Student: The target is a MarR-type helix-turn-helix protein from Bacilli. Its sequence is: MSFQNGFFHHNLQFSRSFTKKLNEQLAKVDLFHSQWSIVYYLYQFGCSTLVEISTYLDVEKPTVTRTVNRLEELDLIEQIPGKDKRERRIQLTESGLRTYQEAKKVVEEFELQLMSGLAEEDREATLRTLIFLKEKLKQ

The starting nanobody is: EVQLVESGGGLVQPGRSLTLSCAASGFTYSIPRMGWYRQAPGKQRELVAAIGDDLTKYADSVKGRFTISRDNAKNSIYLQMNSLRPEDTALYYCAASRAFGEWQYWGQGTQVTVSS

Computed backbone of the complex, before any changes:
């Protein structure tokens, strides 16, 4: 059923194309989209556990762990003490915040150009549809 | 000086609605993060909802029933609480942070009691 009416086929193709182009933009600030997603999350919500990030981003925890380890090697994030020592809590470093600010400019410019010419009501309707379908997948 | 003032708490029957408000003052910059926490008697303080620049998140127990919103012109956030249950009874706190770390500012809280 996934490609029967073309709707989901185009959604999958858009997602792949968007990610490819996003990575081209993020290369300007030495990031990949997976790293950007975690940095963006930490800016929005602050200190967080790997489970919280995995759940929110809907990305498997081993994948989040590998990305977090790389970000830590780059000094963009750091561990901080939590109540449960087995639970990794992480936040942006000062270097991570500066990288976020640089990357945000690049990403927003790309997104603004991509959205150029799209009517606001079409954007809003599309977002509502994506949210609705995402909620149905949670059962 | 920075202050967060909650309002809108009260006693309501199960199934009813309440809207909480939190007004922030004393900030000279935009506030990147705000949120609602709650603490029931004998329990740890827990996140209810948070709002950043453009993302929101909710505790699983309130998804679909509660909505956080923000009015940047008034430096205020709101929590629309629908279909209230007795387990939503708690002291609700507004929180804010200027930076990405831990929450820096807390209000005094507003009591929500859901009971017959």
């Amino acid at each position: 059923m996934s490609f029967q009416n073309g709707f989901f086929h185009h959604n999958l193709q858009f997602s792949r194309s968007f990610t490819k182009k996003l990575n081209e933009q993020l290369a300007k600030v030495d990031l990949f989209h997976s790293q950007w997603s975690i940095v963006y999350y930490l800016y929005q919500f602050g200190c967080s556990t790997l489970v919280e990030i995995s759940t929110y981003l809907d990305v498997e925890k081993p994948t989040v762990t590998r990305t977090v380890n790389r970000l830590e090697e780059l000094d963009l994030i750091e561990q901080i003490p939590g109540k449960d020592k087995r639970e990794r809590r992480i936040q942006l470093t000062e270097s991570g915040l500066r990288t976020y600010q640089e990357a945000k400019k690049v990403v927003e410019e790309f997104e603004l150009q991509l959205m150029s010419g799209l009517a606001e009501e079409d954007r809003e309707a599309t977002l509502r549809t994506l949210i609705f379908l995402k909620e149905k997948l949670k059962q | 000086e920075v202050q967060l003032v909650e309002s809108g708490g009260g006693l309501v029957q199960p199934g009813r609605s309440l809207t909480l408000s939190c007004a922030a003052s004393g900030f000279t910059y935009s506030i990147p993060r705000m949120g609602w926490y709650r603490q029931a008697p004998g329990k740890q303080r827990e996140l209810v909802a948070a709002i950043g620049d453009d993302l929101t998140k909710y505790a699983d127990s309130v998804k679909g029933r509660f909505t956080i919103s923000r009015d940047n012109a008034k430096n205020s956030i709101y929590l629309q609480m629908n279909s209230l249950r007795p387990e939503d009874t708690a002291l609700y706190y507004c929180a804010a942070s200027r930076a990405f770390g831990e929450w820096q500012y807390w209000g005094q809280g507003t009591q929500v009691t859901v009971s017959s």

Where is the site?

Tutor: Numbering each chain sequentially, it centres on the target's helical stretch from Tyr40 to Phe45 and nearby Tyr56, met mainly by the binder's CDR2. CDR3 reaches a second patch around target Arg89, Leu92 and Leu97. All structures and binding effects here are computed, not measured, and may be mistaken.

Student: The first trial swaps binder Arg33 to Asn and Leu55 to Arg. What happens?

Tutor: It ranks far worse. Arg33 in CDR1 and Leu55 in CDR2 originally both rest against target Gln44 and Phe45, with the leucine also touching Tyr40 and Tyr56. A charge may suit that aromatic surface poorly, but the variant has no reliable pose to inspect.

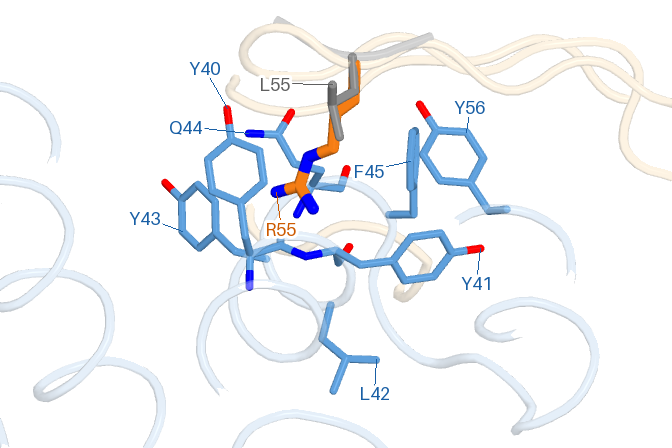
Binder Leu55 to Arg is overlaid on the baseline pose near target Tyr40, Phe45 and Tyr56, with the old side chain gray, the new orange and target residues blue. In every panel, a dashed line is a polar contact in that particular model; some don't hold up in repeat predictions, and the text doesn't count them.

Student: What about Gly52 to Glu with Asp53 to Ser, in CDR2?

Tutor: That is predicted to be very damaging, and the binder's placement becomes uncertain. Gly52 only grazes target Gln44 and Phe45, so glutamate may crowd them, while serine cannot replace Asp53's salt bridge to target Lys104.

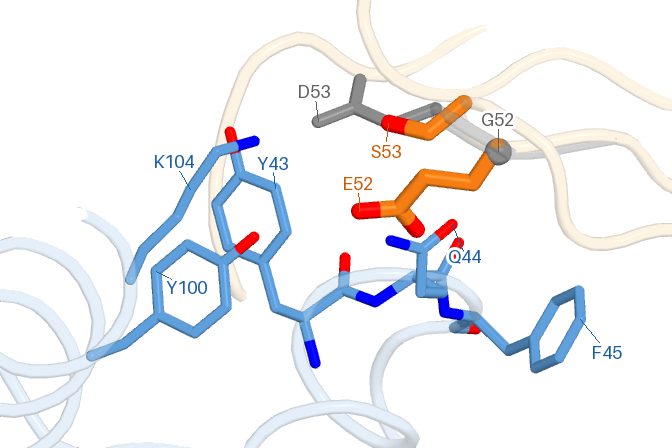
Binder Gly52 to Glu and Asp53 to Ser are overlaid on the baseline pose near target Gln44, Phe45 and Lys104.

Student: And binder Leu55 to Val with Thr56 to Val?

Tutor: This too ranks far worse, with no dependable pose. Valine branches close to the backbone, which might disturb the main-chain hydrogen bonds these positions make to target Gln44 and Tyr56.

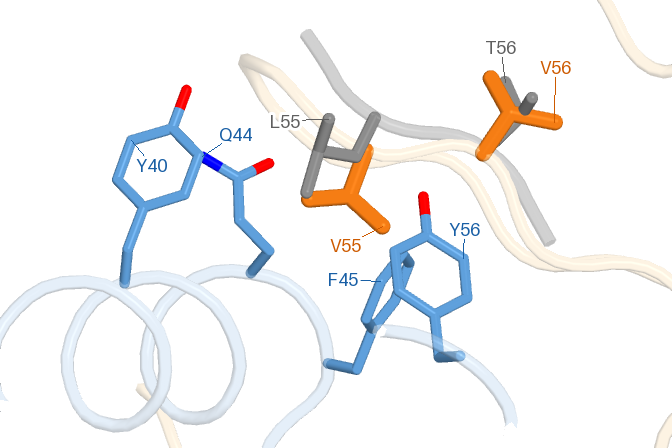
Binder Leu55 to Val and Thr56 to Val are overlaid on the baseline pose near target Gln44 and Tyr56.

Student: In CDR3, how does Phe100 to Trp fare?

Tutor: It is predicted to be tolerated, ranking about the same, so the baseline stays. Either ring lies against target Leu92 and Leu97, and the larger one finds no new partner.

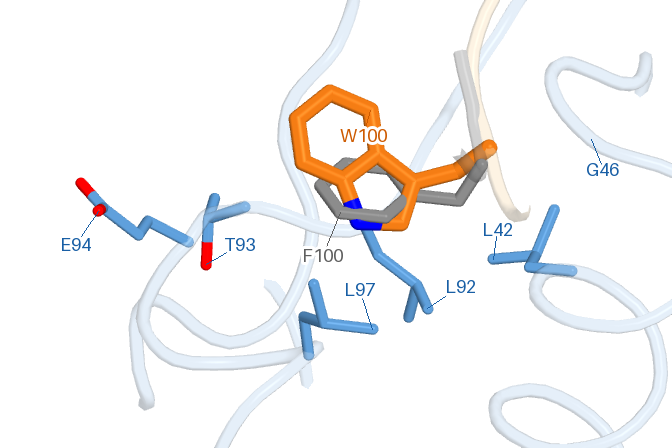
Binder Phe100 to Trp is shown beside target Leu92 and Leu97.

Student: Suppose binder Leu55 goes to Ala and Phe100 to Asn?

Tutor: The modelled interface improves, and this becomes the baseline. Ala55 loses target Tyr56 but keeps its other partners. Asn100 hydrogen-bonds to the backbone of target Leu92, and binder Gly101 gains a backbone bond to target Gln91, though binder Arg33 loses its bond to target Phe45. The new polar contacts may outweigh the losses, but neither swap can be credited alone.

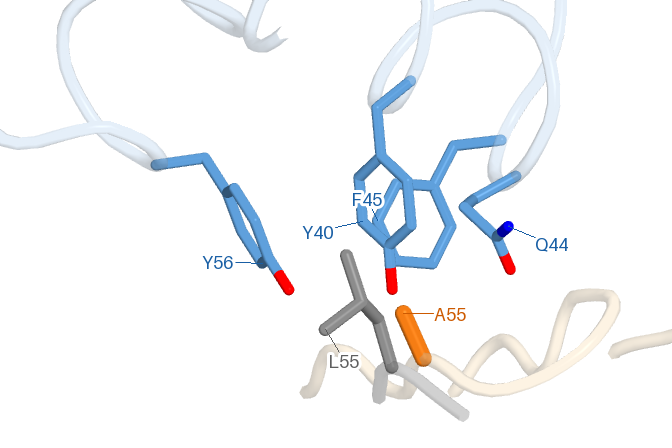
Binder Leu55 to Ala is shown among target Tyr40, Gln44, Phe45 and Tyr56.

Student: What follows from binder Asp54 to Lys and Ala99 to Asn?

Tutor: Binding is predicted to be much weaker, without a trustworthy pose. Asp54 hydrogen-bonds to target Tyr40 and Gln44, which a long, positive lysine may not manage. Ala99 has no consistent contact, but its swap could still contribute.

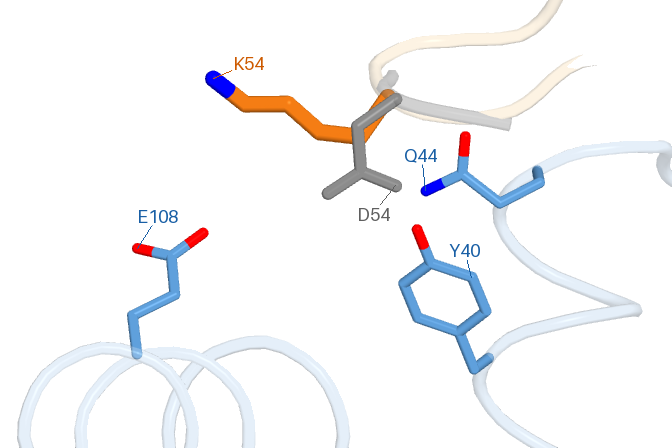
Binder Asp54 to Lys is shown near target Tyr40, Gln44 and Glu108.

Student: And binder Asp53 to Glu alone?

Tutor: It is predicted to be helpful and joins the baseline. Both acids touch target Tyr43, bond through their backbone to Gln44 and pair with Lys104. The longer chain may reach more comfortably, but the contacts don't explain the gain, and binder Asp54 even loses hydrogen bonds to target Tyr40 and Gln44.

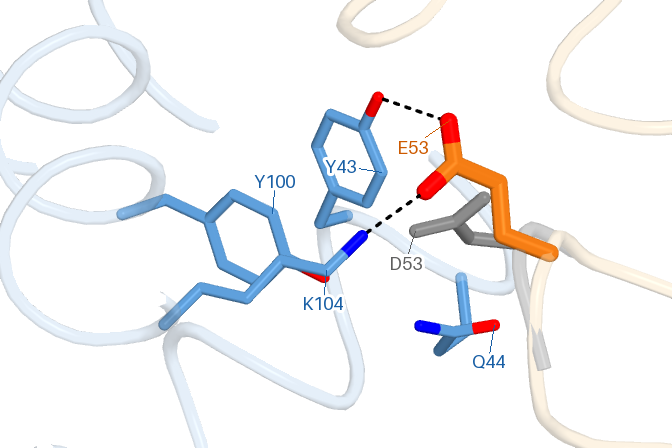
Binder Asp53 to Glu is shown with target Tyr43, Gln44 and Lys104.

Student: How about binder Arg33 to Ala with Asp54 to Val?

Tutor: The modelled interface deteriorates sharply. Arg33 spans target Gln44, Phe45 and Gly46, whereas alanine reaches only Phe45. The binder shifts, Val54 meets target Tyr56, and both binder positions 53 and 54 lose their salt bridges to target Lys104.

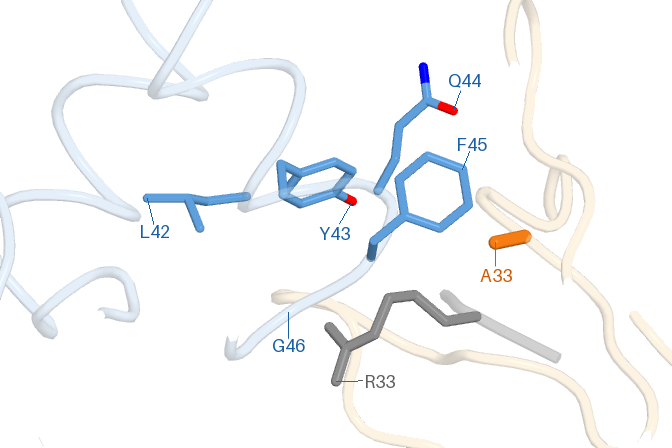
Binder Arg33 to Ala is shown beside target Gln44, Phe45 and Gly46.

Student: What if binder Arg33 and Glu53 both go to His?

Tutor: That ranks far worse. His33 no longer reaches target Gly46, and His53 hydrogen-bonds to target Tyr43 but gives up the salt bridge with Lys104. Lost reach and lost charge are both plausible causes.

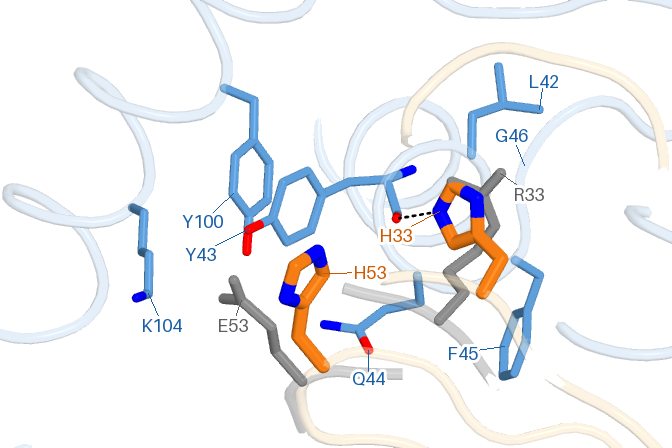
Binder Arg33 to His and Glu53 to His are shown with target Tyr43, Gly46 and Lys104.

Student: And binder Arg33 to Tyr with Thr56 to Glu?

Tutor: The pair is predicted to be very harmful, leaving no clear placement. A rigid ring may not follow arginine's path, and glutamate adds charge where threonine only brushes target Phe45 and Tyr56.

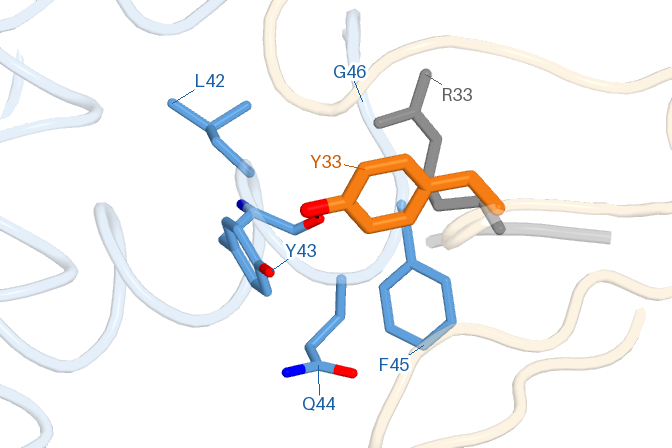
Binder Arg33 to Tyr is shown near target Gln44, Phe45 and Gly46.

Student: What do binder Asp54 to Tyr and Lys57 to Val do?

Tutor: They rank far worse, and the pose is unresolved. In the baseline, Asp54 pairs with target Lys104, while Lys57 in CDR2 hydrogen-bonds to target Tyr41 and lies along Phe45 and Tyr56. Tyrosine lacks the acid's charge, and valine lacks lysine's length and polar tip, so both could hurt.

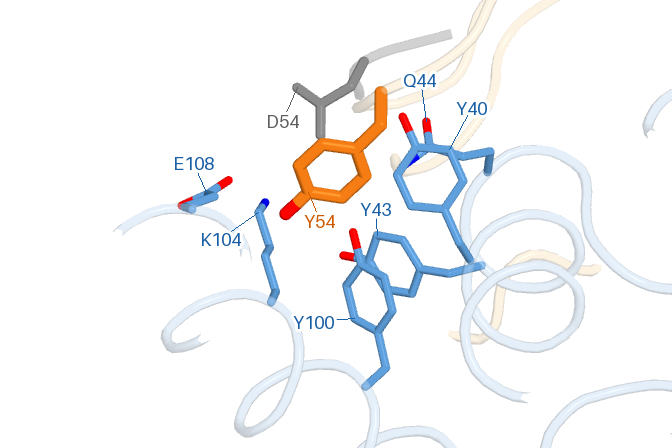
Binder Asp54 to Tyr is overlaid on the baseline pose near target Tyr40, Gln44 and Lys104.

Student: How do binder Ala55 to Leu and Asn100 to Leu compare?

Tutor: This variant is predicted to bind more tightly and becomes the baseline. Leu55 adds target Tyr40 and Tyr56 to alanine's contacts. Leu100 covers target Leu92, Glu94 and Leu97, where asparagine by now touches only Leu92. Binder Asp54 also regains its bond to target Tyr40. Fuller nonpolar packing probably helps, though each swap's share is unknown.

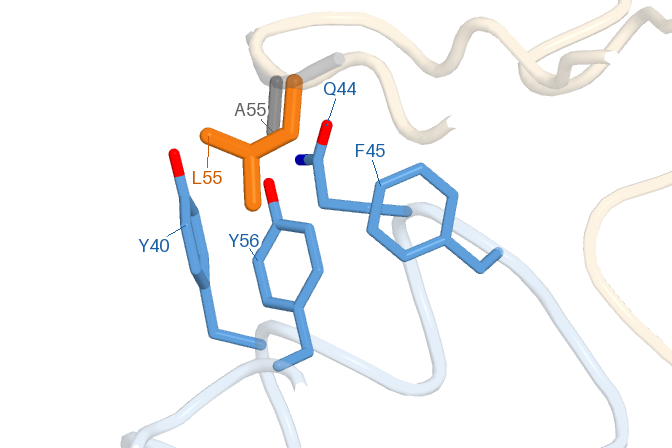
Binder Ala55 to Leu is shown among target Tyr40, Gln44, Phe45 and Tyr56.

Student: What about binder Arg33 to Lys and Leu55 to Lys?

Tutor: They are predicted to be highly damaging, and no convincing pose emerges. Arg33 now hydrogen-bonds to the backbone of target Tyr43, and lysine keeps its charge but not its flat, branched tip. At binder position 55, charge may again sit badly among the target's rings.

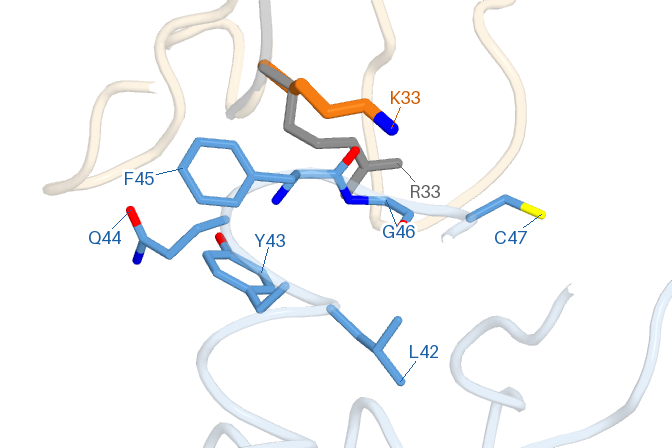
Binder Arg33 to Lys is overlaid on the baseline pose near target Tyr43, Gln44 and Phe45.

Student: In CDR3, what about Leu100 to Phe with Glu102 to Ser?

Tutor: That ranks far worse. Phe100 keeps leucine's partners, adding target Thr93 and a backbone bond to Cys47, but Ser102 loses the salt bridge to target Arg89, and some contacts with target Tyr43 and Leu97 disappear elsewhere. The lost bridge is a likely cause, though it isn't isolated.

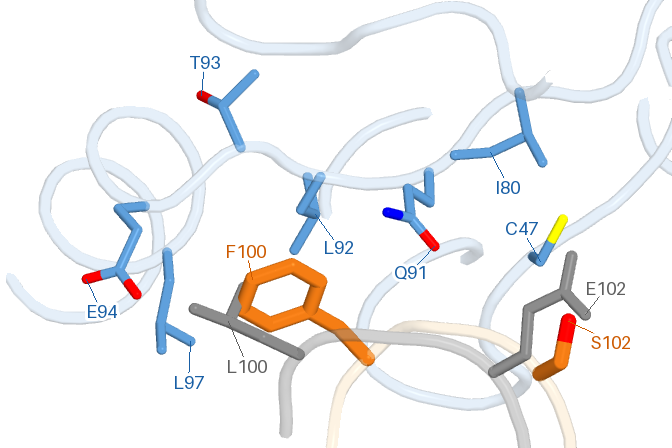
Binder Leu100 to Phe and Glu102 to Ser are shown with target Cys47, Gln91, Leu92 and Leu97.

Student: And binder Arg33 to Pro with Leu100 to Val?

Tutor: It is predicted to bind more weakly. Pro33 loses target Gly46 and the bond to Tyr43, while Val100 keeps leucine's partners and adds target Thr93. Neighbouring binder Pro32 and Ala99 both lose contacts, so either loop may be responsible.

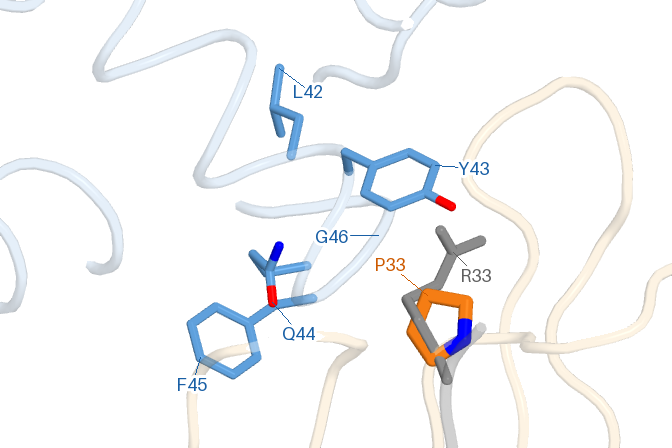
Binder Arg33 to Pro is shown beside target Tyr43, Phe45 and Gly46.

Student: What does binder Gly52 to Ala do alone?

Tutor: It is predicted to be very harmful. Alanine presses against target Gln44 and Phe45, which glycine only skims. More contact need not help: the loop probably requires glycine's small size or backbone freedom, which also fits the glutamate variant.

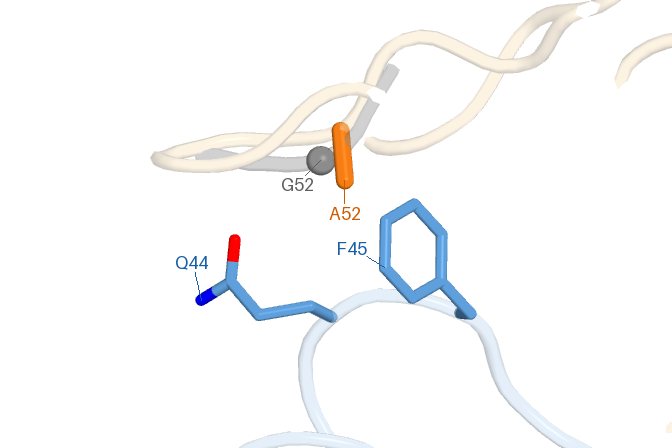
Binder Gly52 to Ala is shown against target Gln44 and Phe45.

Student: Which design ranks best overall?

Tutor: The one carrying binder Asp53 to Glu and Phe100 to Leu, with leucine back at position 55. It ranks far better than the start, and its interface is confidently predicted: EVQLVESGGGLVQPGRSLTLSCAASGFTYSIPRMGWYRQAPGKQRELVAAIGEDLTKYADSVKGRFTISRDNAKNSIYLQMNSLRPEDTALYYCAASRALGEWQYWGQGTQVTVSS

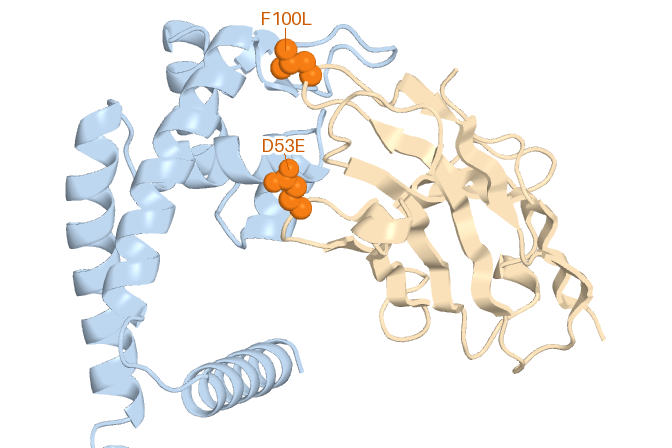
The final complex shows the target pale blue and the binder pale orange, with side chains that differ from the start as orange spheres.

Student: So what does this target want from a binder?

Tutor: The predictions favor a CDR2 fitted closely around target Gln44 and Phe45. That means glycine at binder position 52, glutamate at 53 for target Lys104, aspartate at 54 for target Tyr40 and Gln44, and lysine at 57 for target Tyr41. Binder position 55 suits leucine, though alanine also appears in an improved design. In CDR1, Arg33 lies across the same stretch. In CDR3, leucine at 100 covers target Leu92 and Leu97, and binder Glu102 pairs with target Arg89.

They argue against enlarging binder Gly52, putting positive charge at 55, removing the acids or replacing Arg33. Only the glycine warning rests on an isolated swap, so the others are less certain.